A binder for this site on a bacterial cytotoxin faces mixed chemistry: exposed hydrophobic side chains lie among lysines and arginines, across a helix and a neighboring strand. The binder here is a nanobody. None of its variants has been made or assayed, so all structures and binding effects are predictions.

Target sequence: MRMARTKLFKKDYKELPKTVQGKFKKKIVLFIGDIKHPSLRVKKMKGNTGVWEASVDMFYRFTFEIHPDHYILRRIGPHDRVLRNP

Starting nanobody: QVQLQESGGGLVQAGGSLRVSCAASGRTSSIDIYAWFRQAPGKEREFLAAMLDDEYTGYGDSVRGRFTISRDYAKNSVDLQLDGLRPEDTAVYYCAAYNWGSVQNRGGSRTYWGQGTQVTVSS

Modelled complex:
């Protein structure tokens, strides 16, 4: 499965604390291998057709789309911000 | 353009060890993630390990503790050390590489695959 990032994702990521960036790097390594990995806590977002969320840690999430042959990483940030703007 | 070539496969007895290597050539400067997968006949491709920026590693649950992904700087390869091998580890082992991109860019999300190297574990 291929993977791409939106320009908004890239901007969101650069604004994260460095420690959160490191946590995301650990999660993305698992994500590309198996999106069903339990630590990712992948789930479909309510009210948004085709958008999913995954865990960076207790407070941070990222969102993505699932397409037949690729994922698109959409947003990353604090849980409340990501839910309001997925 | 990136070309991946696996090597180091072969026949080994149960309980043995093997090291498979993934050499990358071409425009490799944009590759951030290297990964290893395997596929046995009639089974789905299985994630084994991945490495981001030569630093962050992750493993599939079925192989955690037995397989180790690492960079070999002398060979300029990404290796997977296979220890405690069992007959059920028999498969074609594939290297993959990711070129991070944007949906707004041509050549965006690309994944490169090697042709694979056969690992056969006898009882």
């Amino acid at each position: 499965m291929r993977m791409a990032r939106t320009k908004l994702f890239k901007k969101d990521y650069k604004e994260l604390p460095k420690t959160v960036q490191g946590k995301f790097k650990k999660k993305i390594v698992l994500f590309i291998g198996d999106i069903k990995h339990p630590s990712l806590r992948v789930k479909k977002m309510k009210g948004n057709t085709g958008v999913w969320e995954a865990s960076v840690d207790m407070f941070y999430r990222f969102t993505f789309e699932i397409h037949p042959d690729h994922y698109i990483l959409r947003r990353i940030g604090p849980h409340d911000r990501v839910l309001r703007n997925p | 353009q990136v070309q991946l070539q696996e090597s180091g496969g072969g026949l080994v007895q149960a309980g043995g060890s093997l090291r498979v290597s993934c050499a990358a050539s071409g425009r490799t400067s944009s590759i951030d993630i290297y990964a290893w997968f395997r596929q046995a006949p009639g089974k789905e491709r299985e994630f084994l390990a991945a490495m981001l920026d030569d630093e962050y590693t992750g493993y599939g649950d079925s192989v955690r503790g037995r397989f180790t992904i690492s960079r070999d700087y002398a060979k300029n390869s990404v290796d997977l050390q296979l220890d405690g091998l069992r007959p059920e580890d028999t498969a074609v082992y594939y290297c993959a590489a990711y070129n991070w991109g944007s949906v707004q860019n041509r050549g965006g999300s690309r994944t490169y695959w090697g042709q694979g190297t056969q690992v056969t574990v006898s009882s």

Numbering runs sequentially along each chain, without an antibody scheme. Initially, the binder's CDR1, CDR2 and framework cover the target helix from Gly22 to Gly33, while CDR3 makes backbone hydrogen bonds to target Arg5. Each round changes the working design, the best nanobody so far, and is judged against it.

Round 1 tries Tyr56Gln/Gly58Leu in CDR2, where the tyrosine rests on target Gly22, Lys25 and Lys26 and the glycine grazes Val29 and Leu30. The variant ranks far lower. It cannot be placed reliably, so lost ring packing and crowding at position 58 are only possible causes.

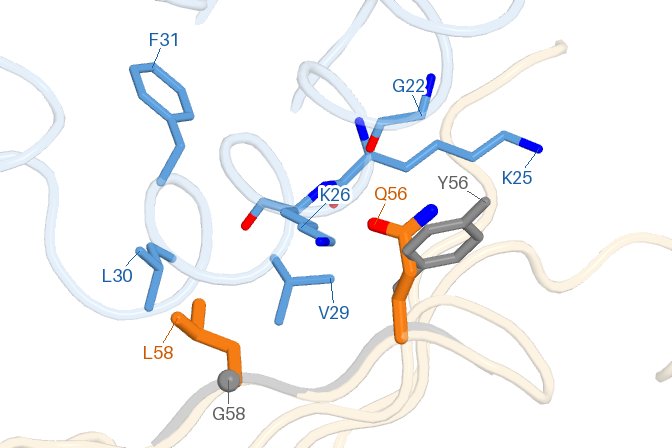
Tyr56Gln/Gly58Leu overlaid on the earlier pose, with old side chains gray, new ones orange, and target residues, including Lys25, Lys26 and Val29, blue. Throughout, dashed lines are the polar contacts of just the one model drawn; a bond that most other predictions lack is treated as absent in the text.

Round 2 makes Ser102Asp in CDR3, at a serine just reaching target Arg5 and Lys10. This is predicted to improve binding and joins the working design. The aspartate forms salt bridges with both, suggesting that its negative charge suits this basic patch.

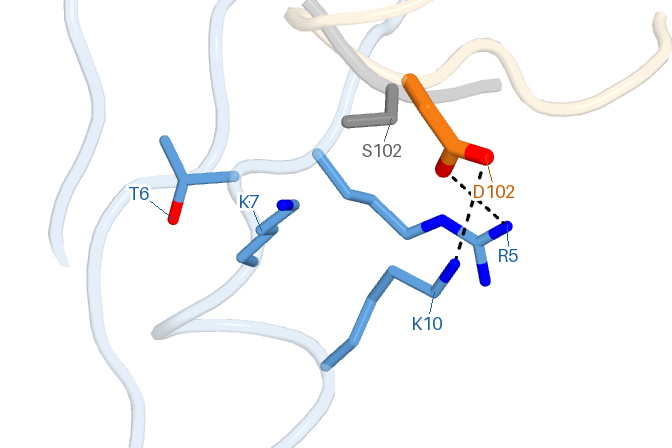
Ser102Asp beside target Arg5, Thr6, Lys7 and Lys10.

In round 3, Leu52Ser/Thr57Arg replaces a leucine lying against target Lys25 and a threonine brushing Val29. The pair is expected to hurt. Both new residues only skim target Val29, and the salt bridge to Lys25 passes from binder Asp53 to Asp54. Serine probably leaves the lysine's hydrocarbon stem less covered.

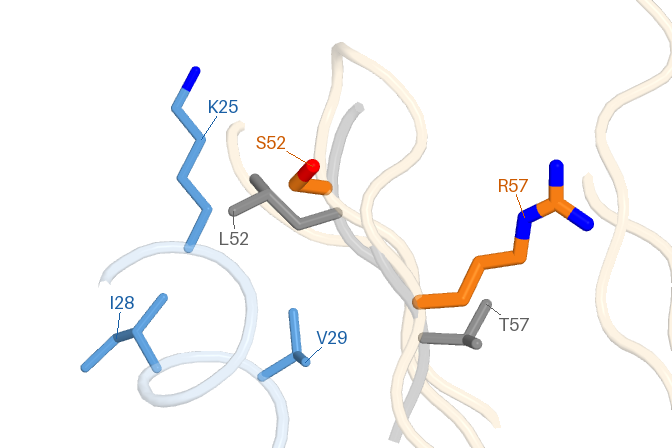
Leu52Ser/Thr57Arg near target Lys25, Ile28 and Val29.

Round 4 tests Gly58Phe/Arg110Ser, where the glycine sits close to target Val29 and Leu30 and the arginine grazes Arg2. Predicted binding is severely impaired. No dependable pose emerges, and the feature shared with round 1 is bulk at position 58.

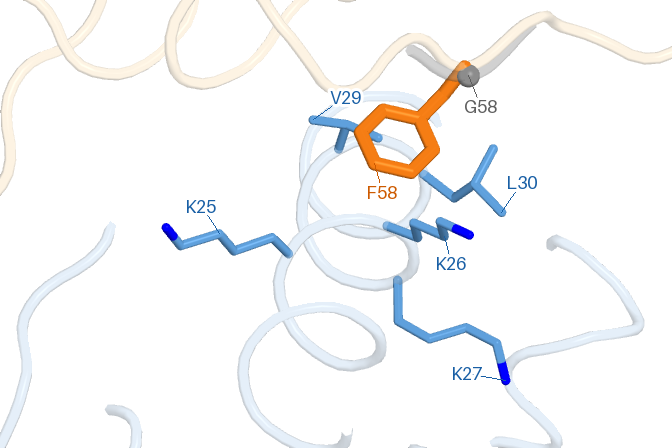
Gly58Phe overlaid on the earlier pose, by target Lys26, Val29 and Leu30.

Round 5, Leu52Trp/Asp102Trp, alters the leucine on target Lys25 and the aspartate bridging Arg5 and Lys10. It ranks lower. Binder Trp52 spreads over target Phe24, Lys25 and Ile28, and binder Trp102 over Thr6, Lys7 and Lys10, but the added packing apparently cannot replace the salt bridges.

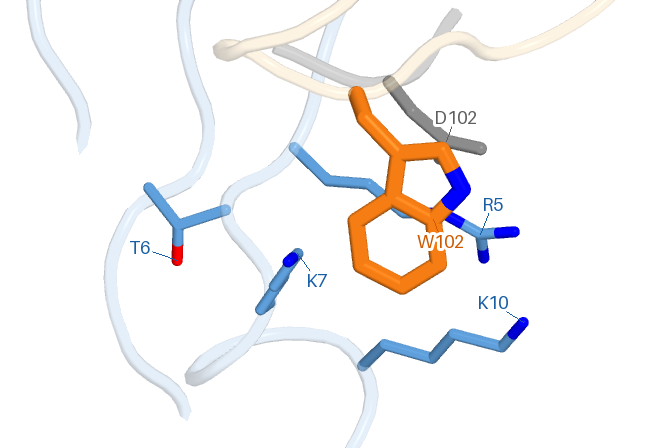
Asp102Trp with target Arg5, Thr6, Lys7 and Lys10.

Round 6 introduces Asp53Gln/Trp100Tyr. The aspartate pairs with target Lys25, and the tryptophan nestles among target Met3, Arg5, Phe24, Ile28 and Leu73. The ranking is essentially unchanged, and the working design stands. Glutamine hydrogen-bonds to the lysine while tyrosine retains Met3 and Arg5, so tryptophan's full reach seems dispensable.

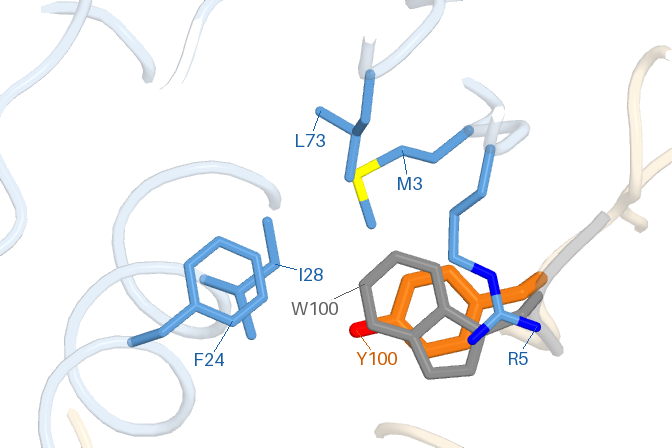
Trp100Tyr among target Met3, Arg5, Phe24, Ile28 and Leu73.

Round 7 combines Trp100Phe/Arg106Leu, changing that same tryptophan and an arginine with no lasting target contact. The variant ranks higher, and both changes carry forward. Phenylalanine rests on target Met3, while leucine meets target His70 and forms a backbone hydrogen bond to Arg2. Binder Ile33 gains target Ile28 and Val29, and binder Thr111 bonds to the backbone of target Met1. Better seating or less charge repulsion could be responsible, but neither change is isolated.

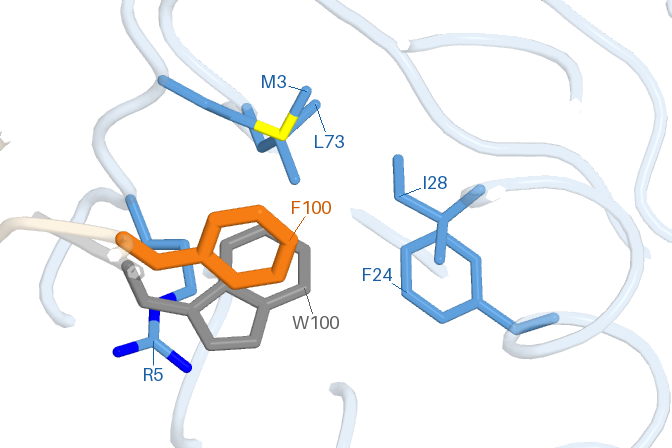
Trp100Phe among target Met3, Arg5, Phe24, Ile28 and Leu73.

Round 8 puts Gly107Pro/Gly108Ile into a stretch of CDR3 that makes no consistent contact. This is predicted to impair binding. Proline only brushes target Arg2, isoleucine finds no partner, binder Leu106 loses its hydrogen bond, and binder Ile33 loses its added packing. The loop may need the backbone angles that glycine allows.

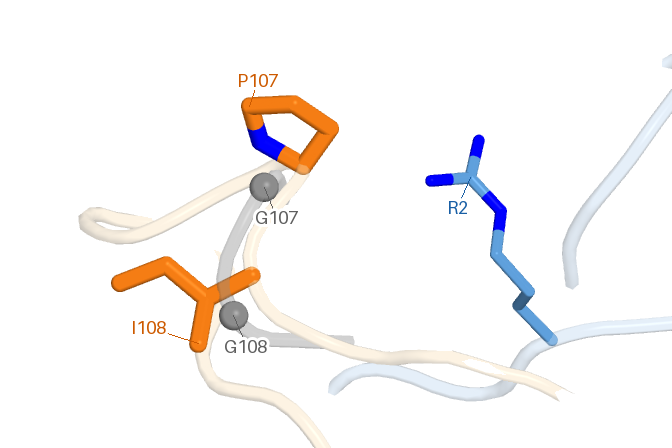
Gly107Pro/Gly108Ile near target Arg2.

Round 9 makes Ser109Arg, at a serine that lies against target Arg2 and hydrogen-bonds to the Met3 backbone. The design ranks far lower. Arginine holds neither contact, and binder Ile33 slips off target Ile28 and Val29. A long cation probably fits poorly where a small hydroxyl sat beside another arginine.

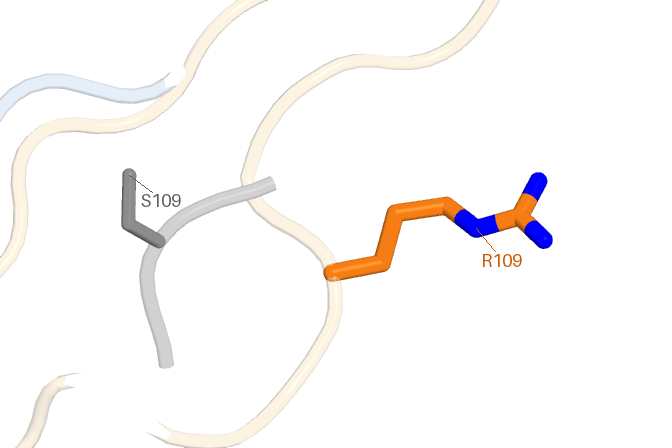
Ser109Arg, with the old binder overlaid on the new pose and no target residue near enough to draw.

In round 10, Ile33Val/Leu52Trp trims the isoleucine spanning target Ile28, Val29 and Ile32 and enlarges the leucine on Lys25. The combination is expected to hurt. Valine gives up target Ile28 and tryptophan picks it up, which appears to be a poor exchange.

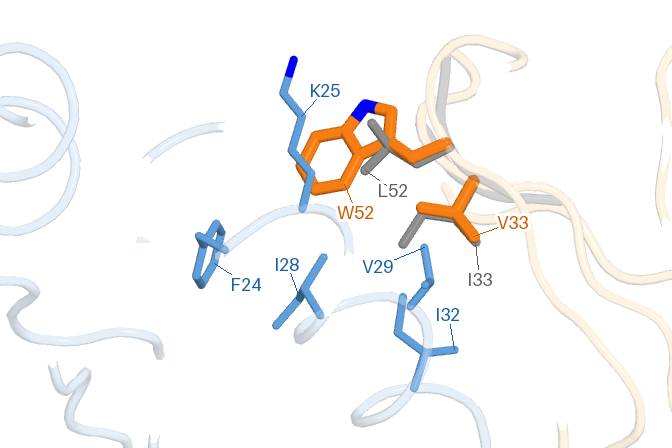
Ile33Val/Leu52Trp along target Lys25, Ile28, Val29 and Ile32.

Round 11 tries Tyr98Gly/Ser109Thr, where the tyrosine covers target Ile32 and the serine engages Arg2 and Met3. A large loss of binding is predicted. Glycine makes no stable contact, and threonine packs and bonds with target Arg2 but drops the Met3 bond. Binder Ile33 and Thr111 also lose contacts. Uncovering the hydrophobic helix face is a plausible cause, though either change may contribute.

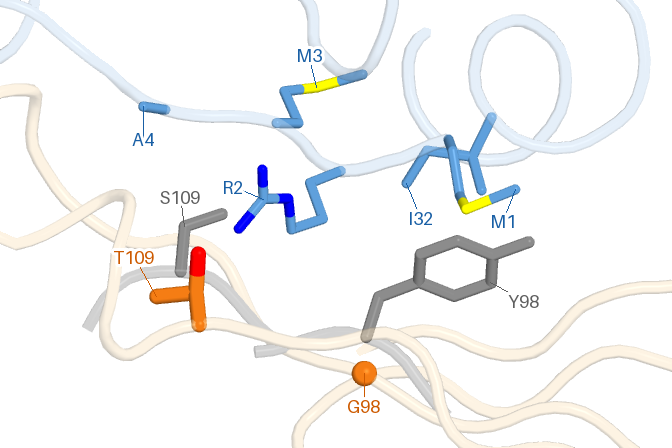
Tyr98Gly/Ser109Thr with target Arg2, Met3 and Ile32.

Round 12 brings Phe100Met/Val103Gln. The phenylalanine touches target Met3, while the valine pairs backbones with target Arg5 and lies on Thr6 and Ile72. The variant ranks about level and is not adopted. Methionine reaches target Met3 and Arg5, and glutamine preserves the valine's contacts, perhaps because backbone pairing tolerates different side chains.

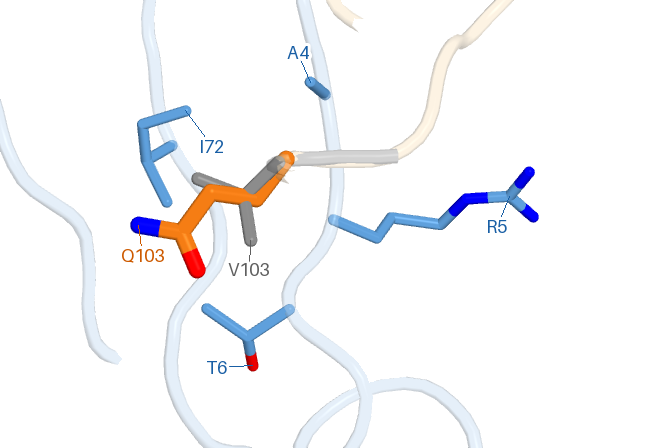
Val103Gln beside target Ala4, Arg5, Thr6 and Ile72.

Round 13, Tyr59Phe/Phe100Leu, changes a tyrosine skimming target Leu30 and His37 and the phenylalanine on Met3. It is predicted to impair binding. Both replacements keep those contacts and CDR3 gains some with target Arg5, but binder Ile33 loses target Ile28 and Val29, and binder Thr111 its Met1 bond. The local contacts offer no clear explanation.

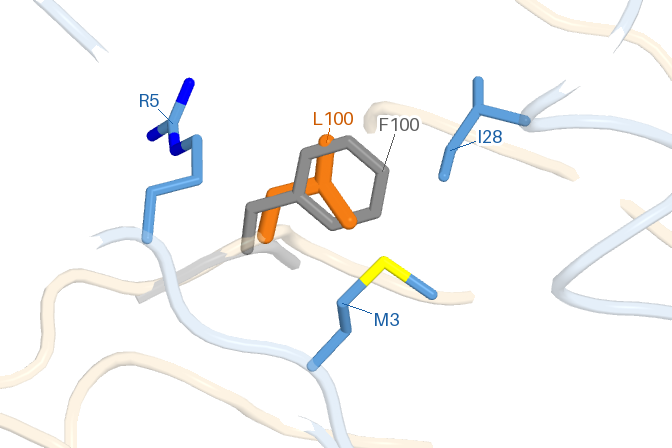
Phe100Leu near target Met3, Arg5 and Ile28.

Round 14 tests Tyr56Trp/Asp102Glu, enlarging the ring on target Gly22, Lys25 and Lys26 and lengthening the acid paired with Lys10. The result ranks lower. Those contacts persist and binder Asp61 bonds to target His37, yet binder Ile33 leaves target Ile28 and Val29. Size may matter even when the chemistry is conserved.

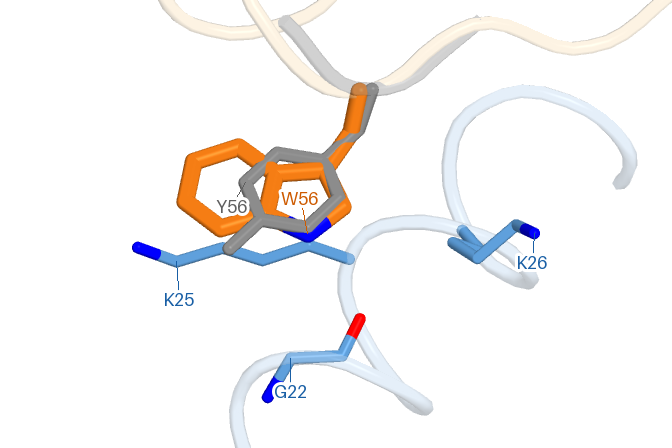
Tyr56Trp against target Gly22, Lys25 and Lys26.

Round 15 applies Phe100Ser/Val103Ile to the ring on target Met3 and the valine along Arg5, Thr6 and Ile72. This is expected to hurt badly. Isoleucine keeps the valine's contacts, but serine scarcely reaches the target, binder Ile33 loses packing, and binder Asp53 its salt bridge. Missing hydrophobic bulk at position 100 is the likelier cause.

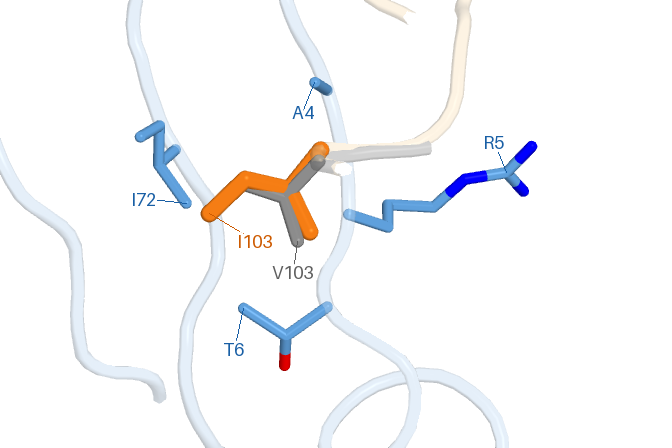
Val103Ile beside target Ala4, Arg5, Thr6 and Ile72.

Round 16 makes Asn105Asp/Thr111Asp. The asparagine has no regular partner, and the threonine bonds to the backbone of target Met1. The pair is predicted to improve binding and enters the working design. Binder Asp111 settles against target Arg2, to which binder Ser109 gains a backbone hydrogen bond, while binder Asp105 remains unengaged. Neither acid forms a salt bridge, so general attraction to the basic surface may be at work.

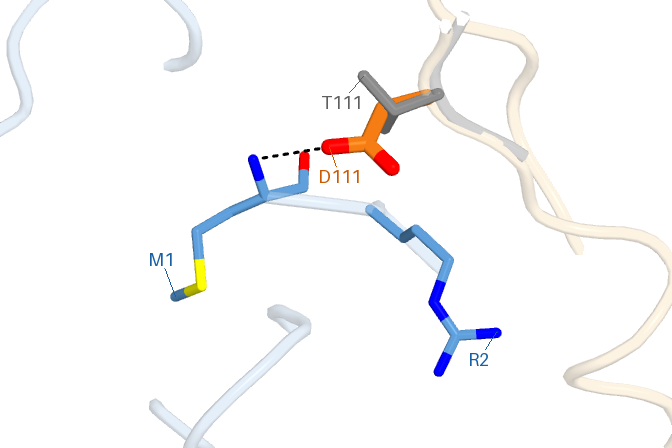
Thr111Asp next to target Met1 and Arg2.

In round 17, Thr57Ile/Arg110Phe replaces residues in glancing contact with target Val29 and Arg2, respectively. The variant ranks lower. Isoleucine is disengaged, while phenylalanine pairs backbones with target Met3 and contacts Met3, Ala4, Arg5 and Leu73. The pose shifts, giving binder Asp32 a salt bridge to target Lys25 but costing binder Phe37, Phe47 and Ala50 contacts. The new packing seems to compete with the old.

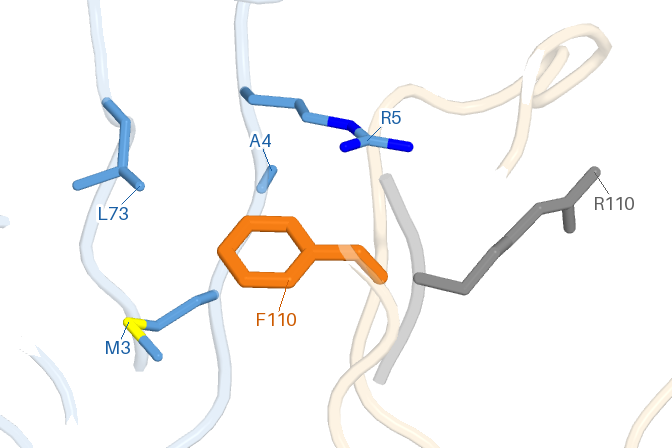
Arg110Phe by target Met3, Ala4, Arg5 and Leu73, with the old binder overlaid on the new pose.

Round 18 tries Asp102Gln, at the acid bridging target Arg5 and Lys10. The change is expected to hurt. Glutamine holds no lasting contact, and the binder moves, losing packing on target Ile32, Gly33 and Asp34. The salt bridges may therefore help set its orientation.

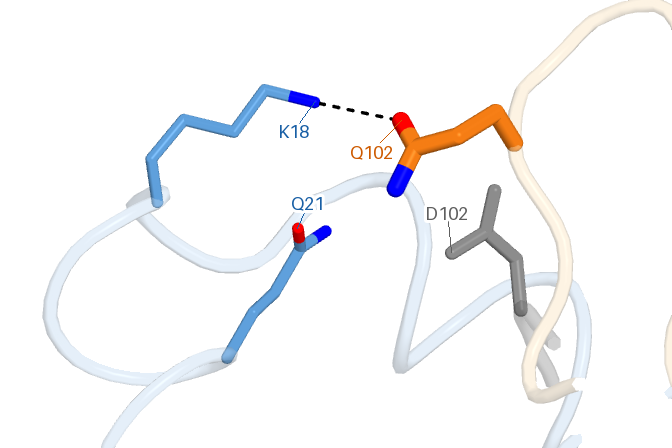
Asp102Gln near target Lys18 and Gln21, with the old binder overlaid on the new pose.

Round 19 tests Ile33Leu/Gly58Phe, where the isoleucine rests on target Val29 and Ile32 and the glycine grazes Val29 and Leu30. It ranks far lower. Leucine keeps the same partners, and phenylalanine covers target Val29, Leu30, Gly33 and His37, but binder Phe37, Phe47 and Phe100 lose contacts. The new ring probably acts as a wedge.

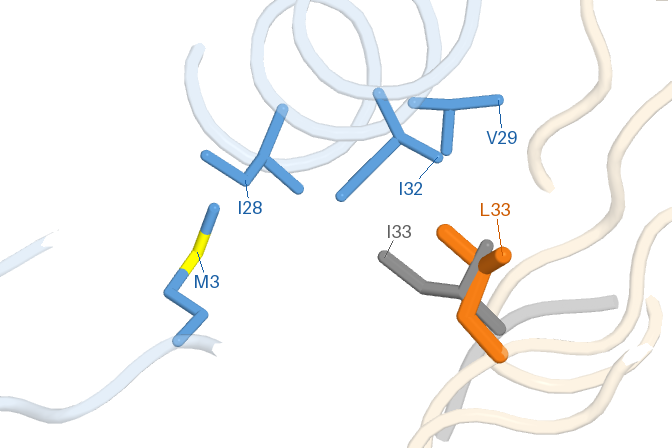
Ile33Leu with target Met3, Ile28, Val29 and Ile32.

The best design is that of round 16, carrying Trp100Phe/Ser102Asp/Asn105Asp/Arg106Leu/Thr111Asp. It ranks far above the start, with a confidently predicted interface.

Final nanobody: QVQLQESGGGLVQAGGSLRVSCAASGRTSSIDIYAWFRQAPGKEREFLAAMLDDEYTGYGDSVRGRFTISRDYAKNSVDLQLDGLRPEDTAVYYCAAYNFGDVQDLGGSRDYWGQGTQVTVSS

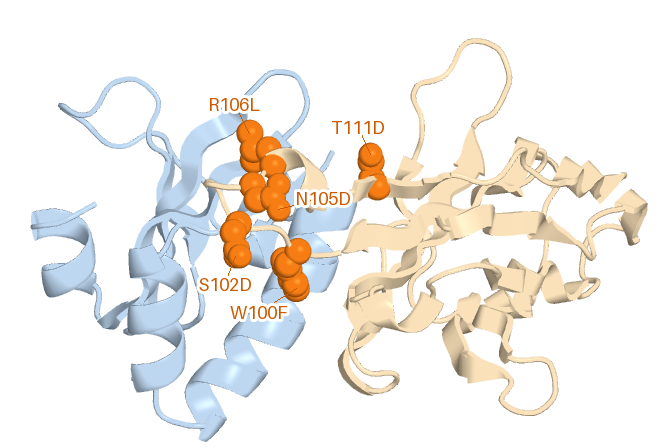
The final complex, with the target pale blue, the binder pale orange, and side chains that differ from the start as orange spheres.

The predictions favor a CDR3 that follows the target strand from Arg2 to Arg5, hydrogen-bonding through binder Gly101, Val103, Leu106 and Ser109, and that carries negative charge. Single changes support aspartate at 102, facing target Arg5 and Lys10, and small serine over arginine at 109. Paired changes suggest acids at 105 and 111, leucine at 106, and an aromatic residue or methionine at 100. Along the helix, the favored binder keeps hydrophobic cover from Ile33, Phe37, Phe47, Ala50, Leu52, Tyr56 and Tyr98, with Asp53 or a polar substitute facing target Lys25.

The predictions disfavor bulk at binder position 58, where every such variant ranks far lower, though always alongside another change. More tentatively, they argue against tryptophan at 52, serine at 100, replacing glycines 107 and 108, and large side chains that gain local contacts while displacing the framework from the helix.